Editing a nanobody against pantoate--beta-alanine ligase

A surface that mixes greasy and charged side chains poses a chemical problem: a binder must cover the first without stranding the second away from water. The site on this gammaproteobacterial pantoate--beta-alanine ligase (AMP-forming) was such a surface, built mainly from strands and loops.

The target sequence was: MNNRTAEQRKIAPGLYKVLSSIADKLQAGERDLDEIIAIAGQELNEKGFRADDIQIRDADTLLEVSENSKRAVILVAAWLGDARLIDNKMVELA

The starting nanobody was: EVQLVESGGGVVQPGGSLRLSCAASGFTISDNQLYWYRQAAGIERELIASISSYGSTDYVDSVKGRFTISRDNSENTMYLQMNSLRAEDTGLYYCATLYRRRSRFVPVWGQGTLVTVSS

A model of the two together, with the target as the first chain:
Amino acid sequence: MNNRTAEQRKIAPGLYKVLSSIADKLQAGERDLDEIIAIAGQELNEKGFRADDIQIRDADTLLEVSENSKRAVILVAAWLGDARLIDNKMVELA
Amino acid sequence: EVQLVESGGGVVQPGGSLRLSCAASGFTISDNQLYWYRQAAGIERELIASISSYGSTDYVDSVKGRFTISRDNSENTMYLQMNSLRAEDTGLYYCATLYRRRSRFVPVWGQGTLVTVSS
Repeated sequence: MNNRTAEQRKIAPGLYKVLSSIADKLQAGERDLDEIIAIAGQELNEKGFRADDIQIRDADTLLEVSENSKRAVILVAAWLGDARLIDNKMVELA
Repeated sequence: EVQLVESGGGVVQPGGSLRLSCAASGFTISDNQLYWYRQAAGIERELIASISSYGSTDYVDSVKGRFTISRDNSENTMYLQMNSLRAEDTGLYYCATLYRRRSRFVPVWGQGTLVTVSS
């Protein structure tokens, strides 16, 4: 897994950067998910990806994040040329 | 049809062990983060363990050191090894994932398998 993870970061550093940006906003307490997702989609497009899907879900229920949610899972899918790239990240919510 | 099916539940004495299985059909689990939940009577379902697509695991404190989540991608199956079982572990155990269908991630839940810990 280490070699594949390192190659994925080399091939799609922009995807990881967008994923991390979403996580940072959520950790900072931002909760307008539609806005966060819209901004992330724009960032992907500016970096040369075609945004495919961006989801933020309650990690404990797999439903929409609510004020009671403790953890979220972030899922990002995007195209870079003919390659479809998918990554995800779990984040603690304050 | 995309499906998760749990098995391996049963009745055990305190201090006993069980191994739960979660078999996936209609998709391969290779790229999925997988979860185990449990639900005691009258309580909301709670996440107890997770395993990433690359094998990284996480546990809630109440099961840490006693339960082990694992995956076997070649068998398309996830497992939960439960050791040192206690009465408070009694409940319905579910596996779950977020399945990618075209442009959306959709939750998939199993029907659950019952674990009863009693003397």

All structures and effects on binding were computed, not measured. Residues were numbered sequentially along each chain, not by an antibody scheme, and each trial was compared with the best design so far, the parent.

1. Y35T, in CDR1, ranked about the same as the parent and was not kept. Neither design could be placed confidently on the target, so contacts could not explain why losing the ring mattered so little.

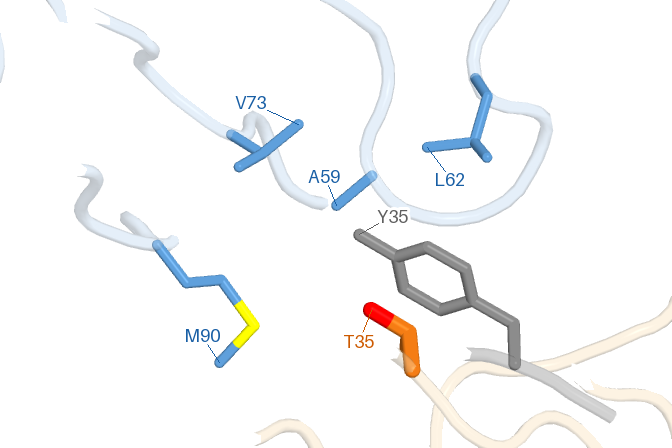
Y35T is shown with the old side chain gray, the new one orange, and target Ala59, Leu62, Val73 and Met90 blue. Only one of the repeated predictions is pictured each time, with dashes for its possible hydrogen bonds; the discussion ignores those that don't recur across predictions.

2. S53G and D58R in CDR2, with R102K and F105K in CDR3, were predicted to be harmful. The set added positive charge and removed an aromatic ring, but without a reliable pose the cause remained unknown.

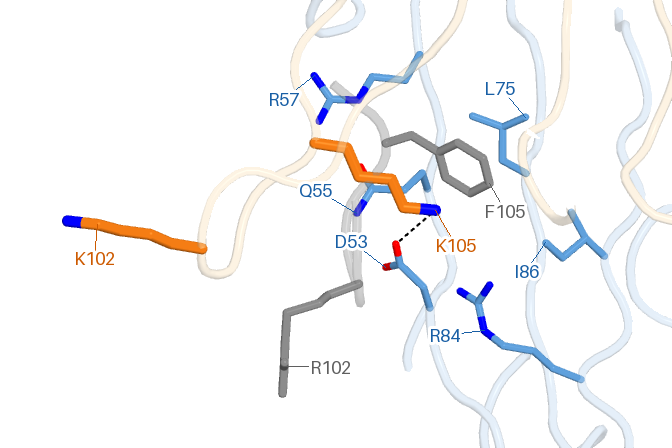
F105K and R102K are shown with target Asp53, Arg57, Leu75 and Arg84.

3. T97I, in CDR3, was predicted to be harmless but brought no gain. Trading a small polar side chain for a hydrophobic one left the pose unresolved, and the starting design remained the parent.

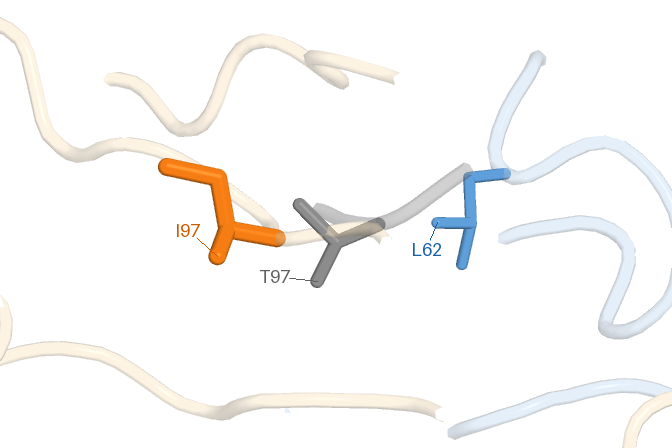
T97I is shown with target Leu62.

4. The CDR3 pair L98D and P107Q ranked worse. Both edits made nonpolar positions polar, though no trustworthy contacts were available to interpret the loss.

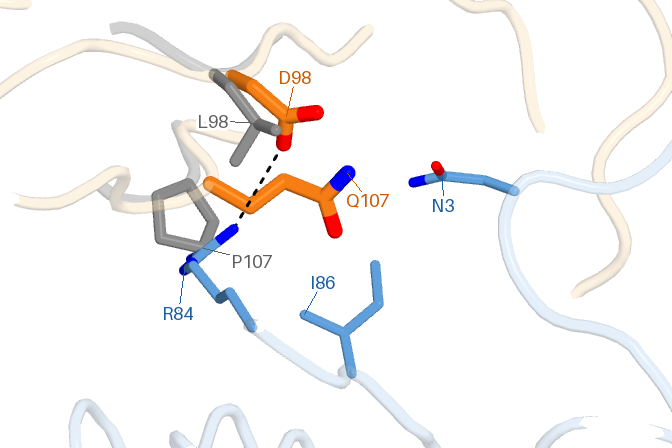
L98D and P107Q are overlaid near target Asn3, Arg84 and Ile86.

5. R101G and S103G, also in CDR3, ranked better and were carried forward. A confident pose emerged, yet neither glycine touched the target consistently. Perhaps the added backbone freedom, or the removal of a bulky cation, let the loop settle.

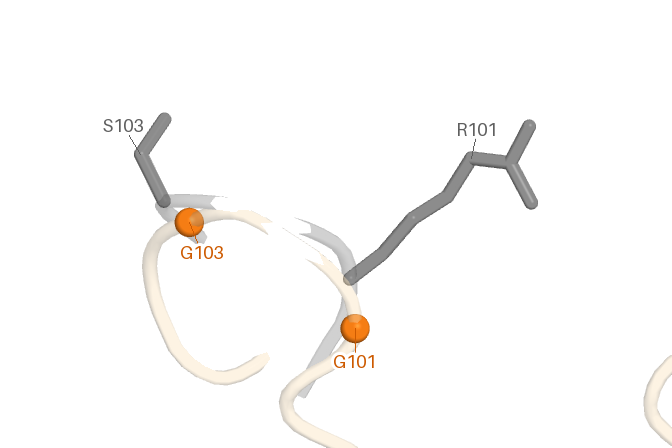
R101G and S103G are overlaid, with no target residue near enough to draw.

6. With R104W and P107D in CDR3, the design ranked worse. The parent's Arg104 had only grazed target Asp53 and Gln55, while its Pro107 rested on target Leu62. Afterwards the pose became uncertain. A carboxylate probably suited that leucine poorly, although the tryptophan may have contributed.

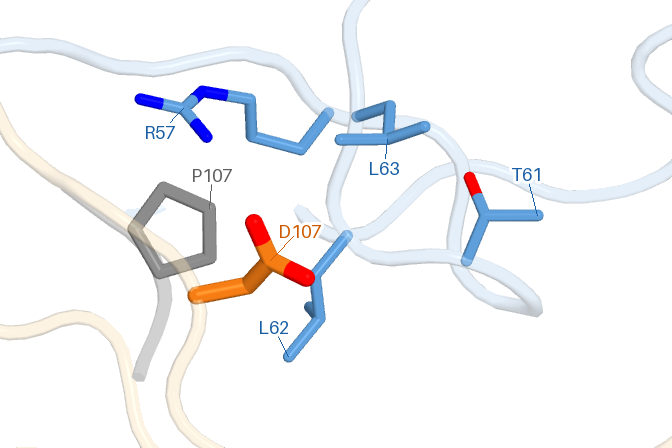
P107D is shown with target Arg57, Thr61, Leu62 and Leu63.

7. F105A and P107F, in the same loop, ranked far worse. Binder Phe105 had lain across target Asp53, Gln55, Leu75 and Ala77, with its backbone hydrogen-bonded to target Arg57. No dependable pose survived. Alanine may have left that patch uncovered, or phenylalanine may have been too large for the proline's place on target Leu62.

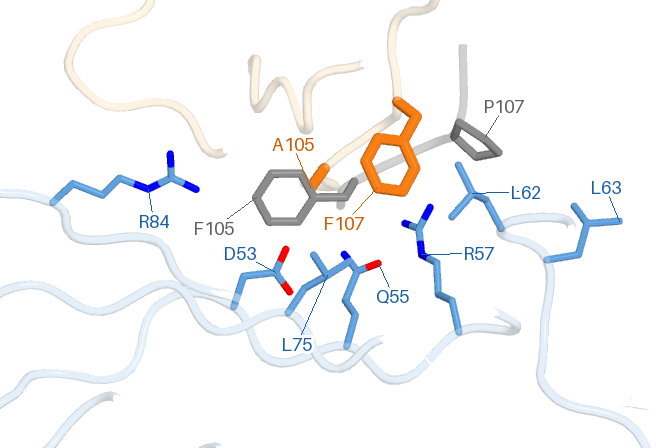
F105A and P107F are shown with target Asp53, Gln55, Leu62 and Leu75.

8. Q33I, in CDR1, was predicted to be helpful and entered the parent. Glutamine had touched and hydrogen-bonded to target Asn88; isoleucine gave up the bond but packed along target Ile86, Asp87 and Asn88. Binder Ser53 also reached target Ile86. Broader packing on this strand apparently outweighed the polar bond.

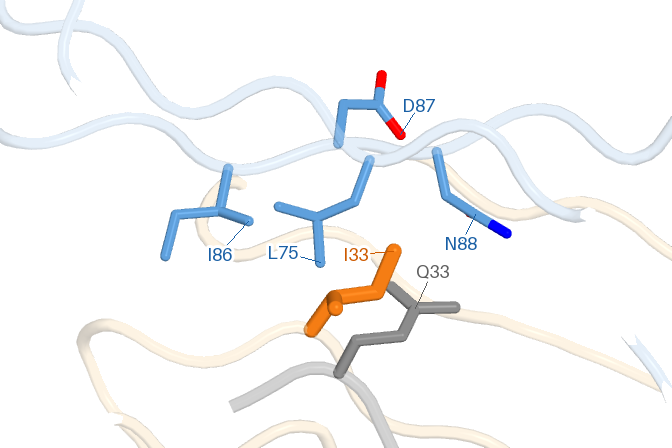
Q33I is shown with target Leu75, Ile86, Asp87 and Asn88.

9. F105W, in CDR3, ranked better and was kept. Tryptophan preserved the packing on target Asp53, Gln55 and Leu75 and the backbone bond to target Arg57, while adding a hydrogen bond to that aspartate. The likely advantage was that an indole offers both a flat hydrophobic face and an NH donor.

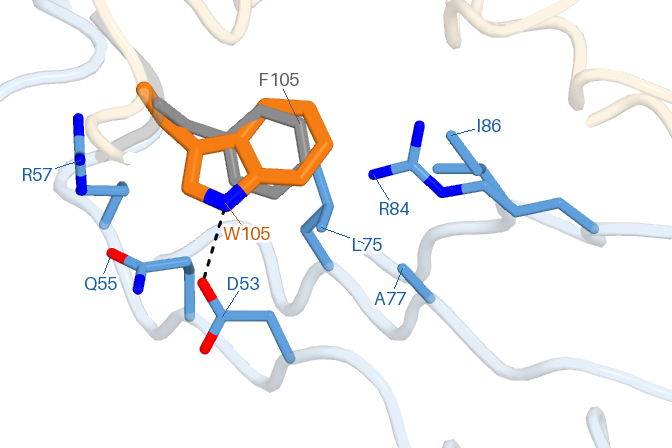
F105W is shown with target Asp53, Gln55, Arg57 and Leu75.

10. Y35R, in CDR1, was predicted to be very harmful. The tyrosine had nestled against target Leu62, Val73 and Asn88, and with arginine the binder could no longer be placed reliably. Burying a charge beside leucine and valine was probably costly, whereas uncharged threonine had been tolerated, albeit in a parent with no settled pose.

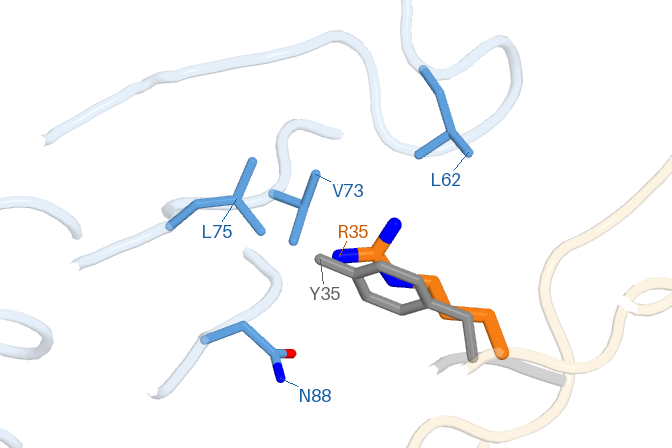
Y35R is shown with target Leu62, Val73, Leu75 and Asn88.

11. The CDR2 edit S50Q ranked worse. Glutamine retained serine's hydrogen bond to target Asn88, but binder Tyr35 lost contact with that residue, and binder Ser53 lost its packing and backbone bond with target Ile86. The longer side chain may have pushed its neighbours off the strand.

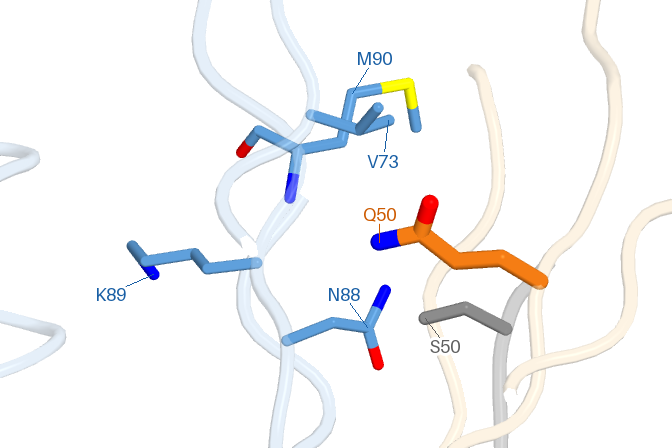
S50Q is shown with target Val73, Asn88, Lys89 and Met90.

12. S52Y, nearby in CDR2, ranked far worse. Serine had sat against target Asp87; tyrosine instead met target Asn88 and Lys89 and bonded to the backbone of target Met90. Meanwhile binder Ile33 lost target Asp87, and binder Tyr35 lost target Asn88. Accommodating the ring seemingly cost more than its new contacts returned.

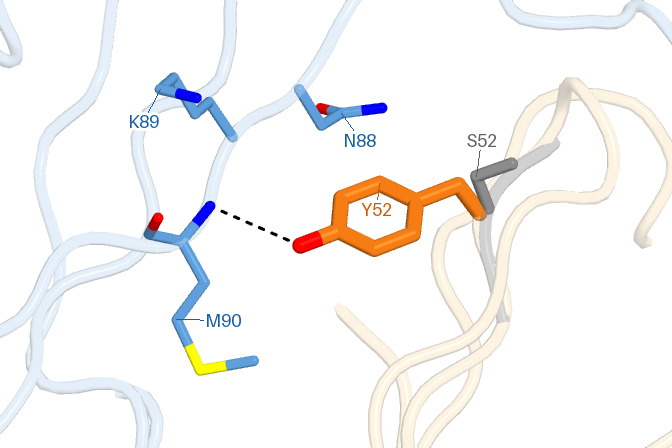
S52Y is overlaid near target Asn88, Lys89 and Met90.

13. Together, Y35F in CDR1 and D58Y in CDR2 ranked better, giving a new parent with a shifted pose. Binder Phe35 stayed on target Leu62 and Val73 but left Asn88. Where binder Asp58 had merely brushed target Met90, tyrosine packed against target Arg71, Met90 and Glu92 and hydrogen-bonded to both charged residues. Each ring plausibly suited its surroundings, but their contributions were not separated.

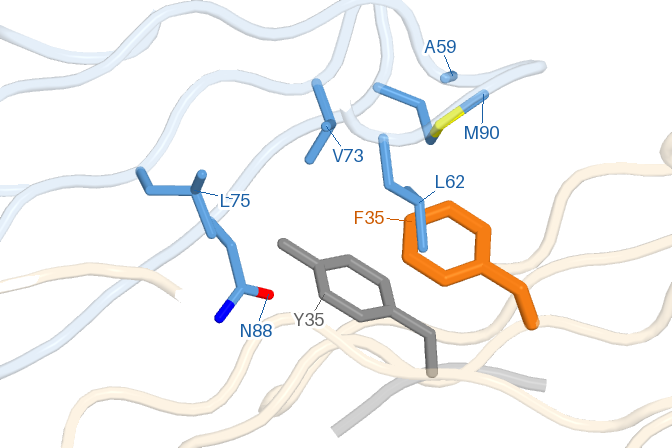
Y35F is shown with target Leu62, Val73, Asn88 and Met90.

14. Y58R, in CDR2, was predicted to be harmful, so tyrosine stayed. Its contacts with target Arg71, Met90 and Glu92 vanished in the variant, where arginine found no steady partner. This suggested that the ring mattered, and repulsion from target Arg71 may have offset any attraction to the glutamate.

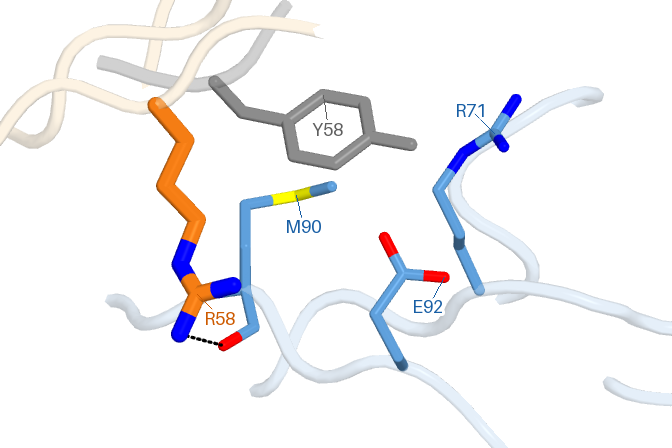
Y58R is shown with target Arg71, Met90 and Glu92.

15. N32L in CDR1, S52D in CDR2, and R100I and P107V in CDR3 ranked better and were all adopted. Binder Arg100 had formed salt bridges with target Asp52 and Asp53, but lay near the like charge of target Arg84. Isoleucine packed on target Asp52, Ala77, Arg84 and Ile86, and the binder backbone at 100 and 101 now bonded to that arginine. Binder positions 32 and 52 still made only glancing contact, and valine took over proline's packing on target Leu62. Exchanging repulsion for packing was a plausible explanation, though no edit was tested alone.

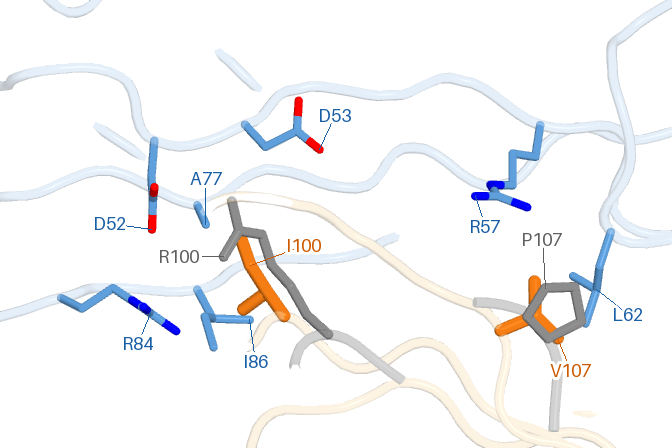
R100I and P107V are shown with target Asp52, Leu62, Ala77, Arg84 and Ile86.

16. D31Q in CDR1, Y58W in CDR2, and L98Y and W105M in CDR3 ranked far worse and were discarded. Binder Gln31 and Tyr98 added contacts, and binder Trp58 bonded to target Glu92 instead of Arg71. Binder Met105, however, packed only on target Leu75, where tryptophan had also covered target Asp53, Gln55, Val76, Ala77 and Ile86. Binder Ile100 lost contacts too. Removing the indole was a likely, but unisolated, cause.

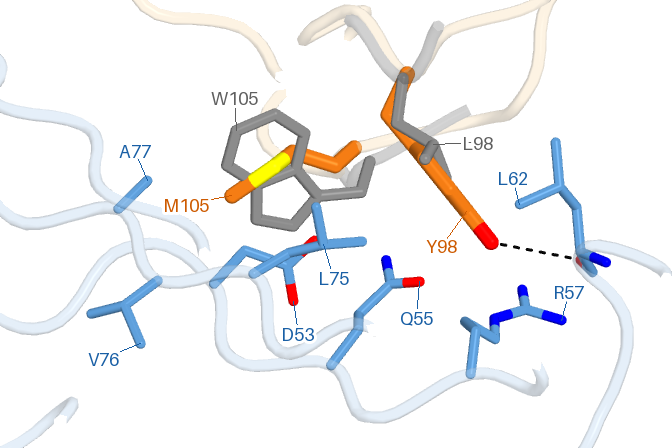
W105M and L98Y are shown with target Asp53, Arg57, Leu62 and Leu75.

The best design came from trial 15, and it ranked far better than the start, with a confidently predicted interface: EVQLVESGGGVVQPGGSLRLSCAASGFTISDLILFWYRQAAGIERELIASIDSYGSTYYVDSVKGRFTISRDNSENTMYLQMNSLRAEDTGLYYCATLYIGRGRWVVVWGQGTLVTVSS

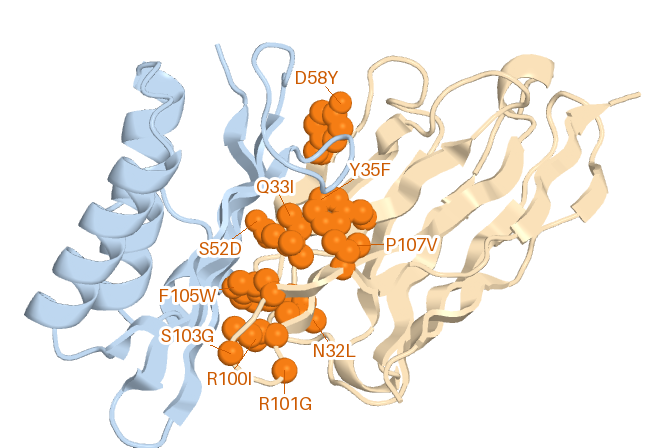
The final complex is shown with the target pale blue, the binder pale orange, and side chains changed from the start as orange spheres.

Overall, the predictions favored hydrophobic packing, with aromatic side chains that could also hydrogen-bond to the target's charged groups. Single edits best supported tryptophan at binder position 105, spanning target Asp53 and Leu75; isoleucine at 33, finally against target Val73 and Asn88; and tyrosine at 58, beside target Arg71 and Met90. Combined edits gave weaker support to binder Ile100 near target Arg84, to glycines at 101 and 103, and to binder Phe35 and Val107, which surrounded target Leu62 along with framework Tyr37 and Trp109. The predictions argued against arginine at binder positions 35 and 58, bulky replacements at 50 and 52, and, less certainly, polar or large residues at 107 and loss of the ring at 105.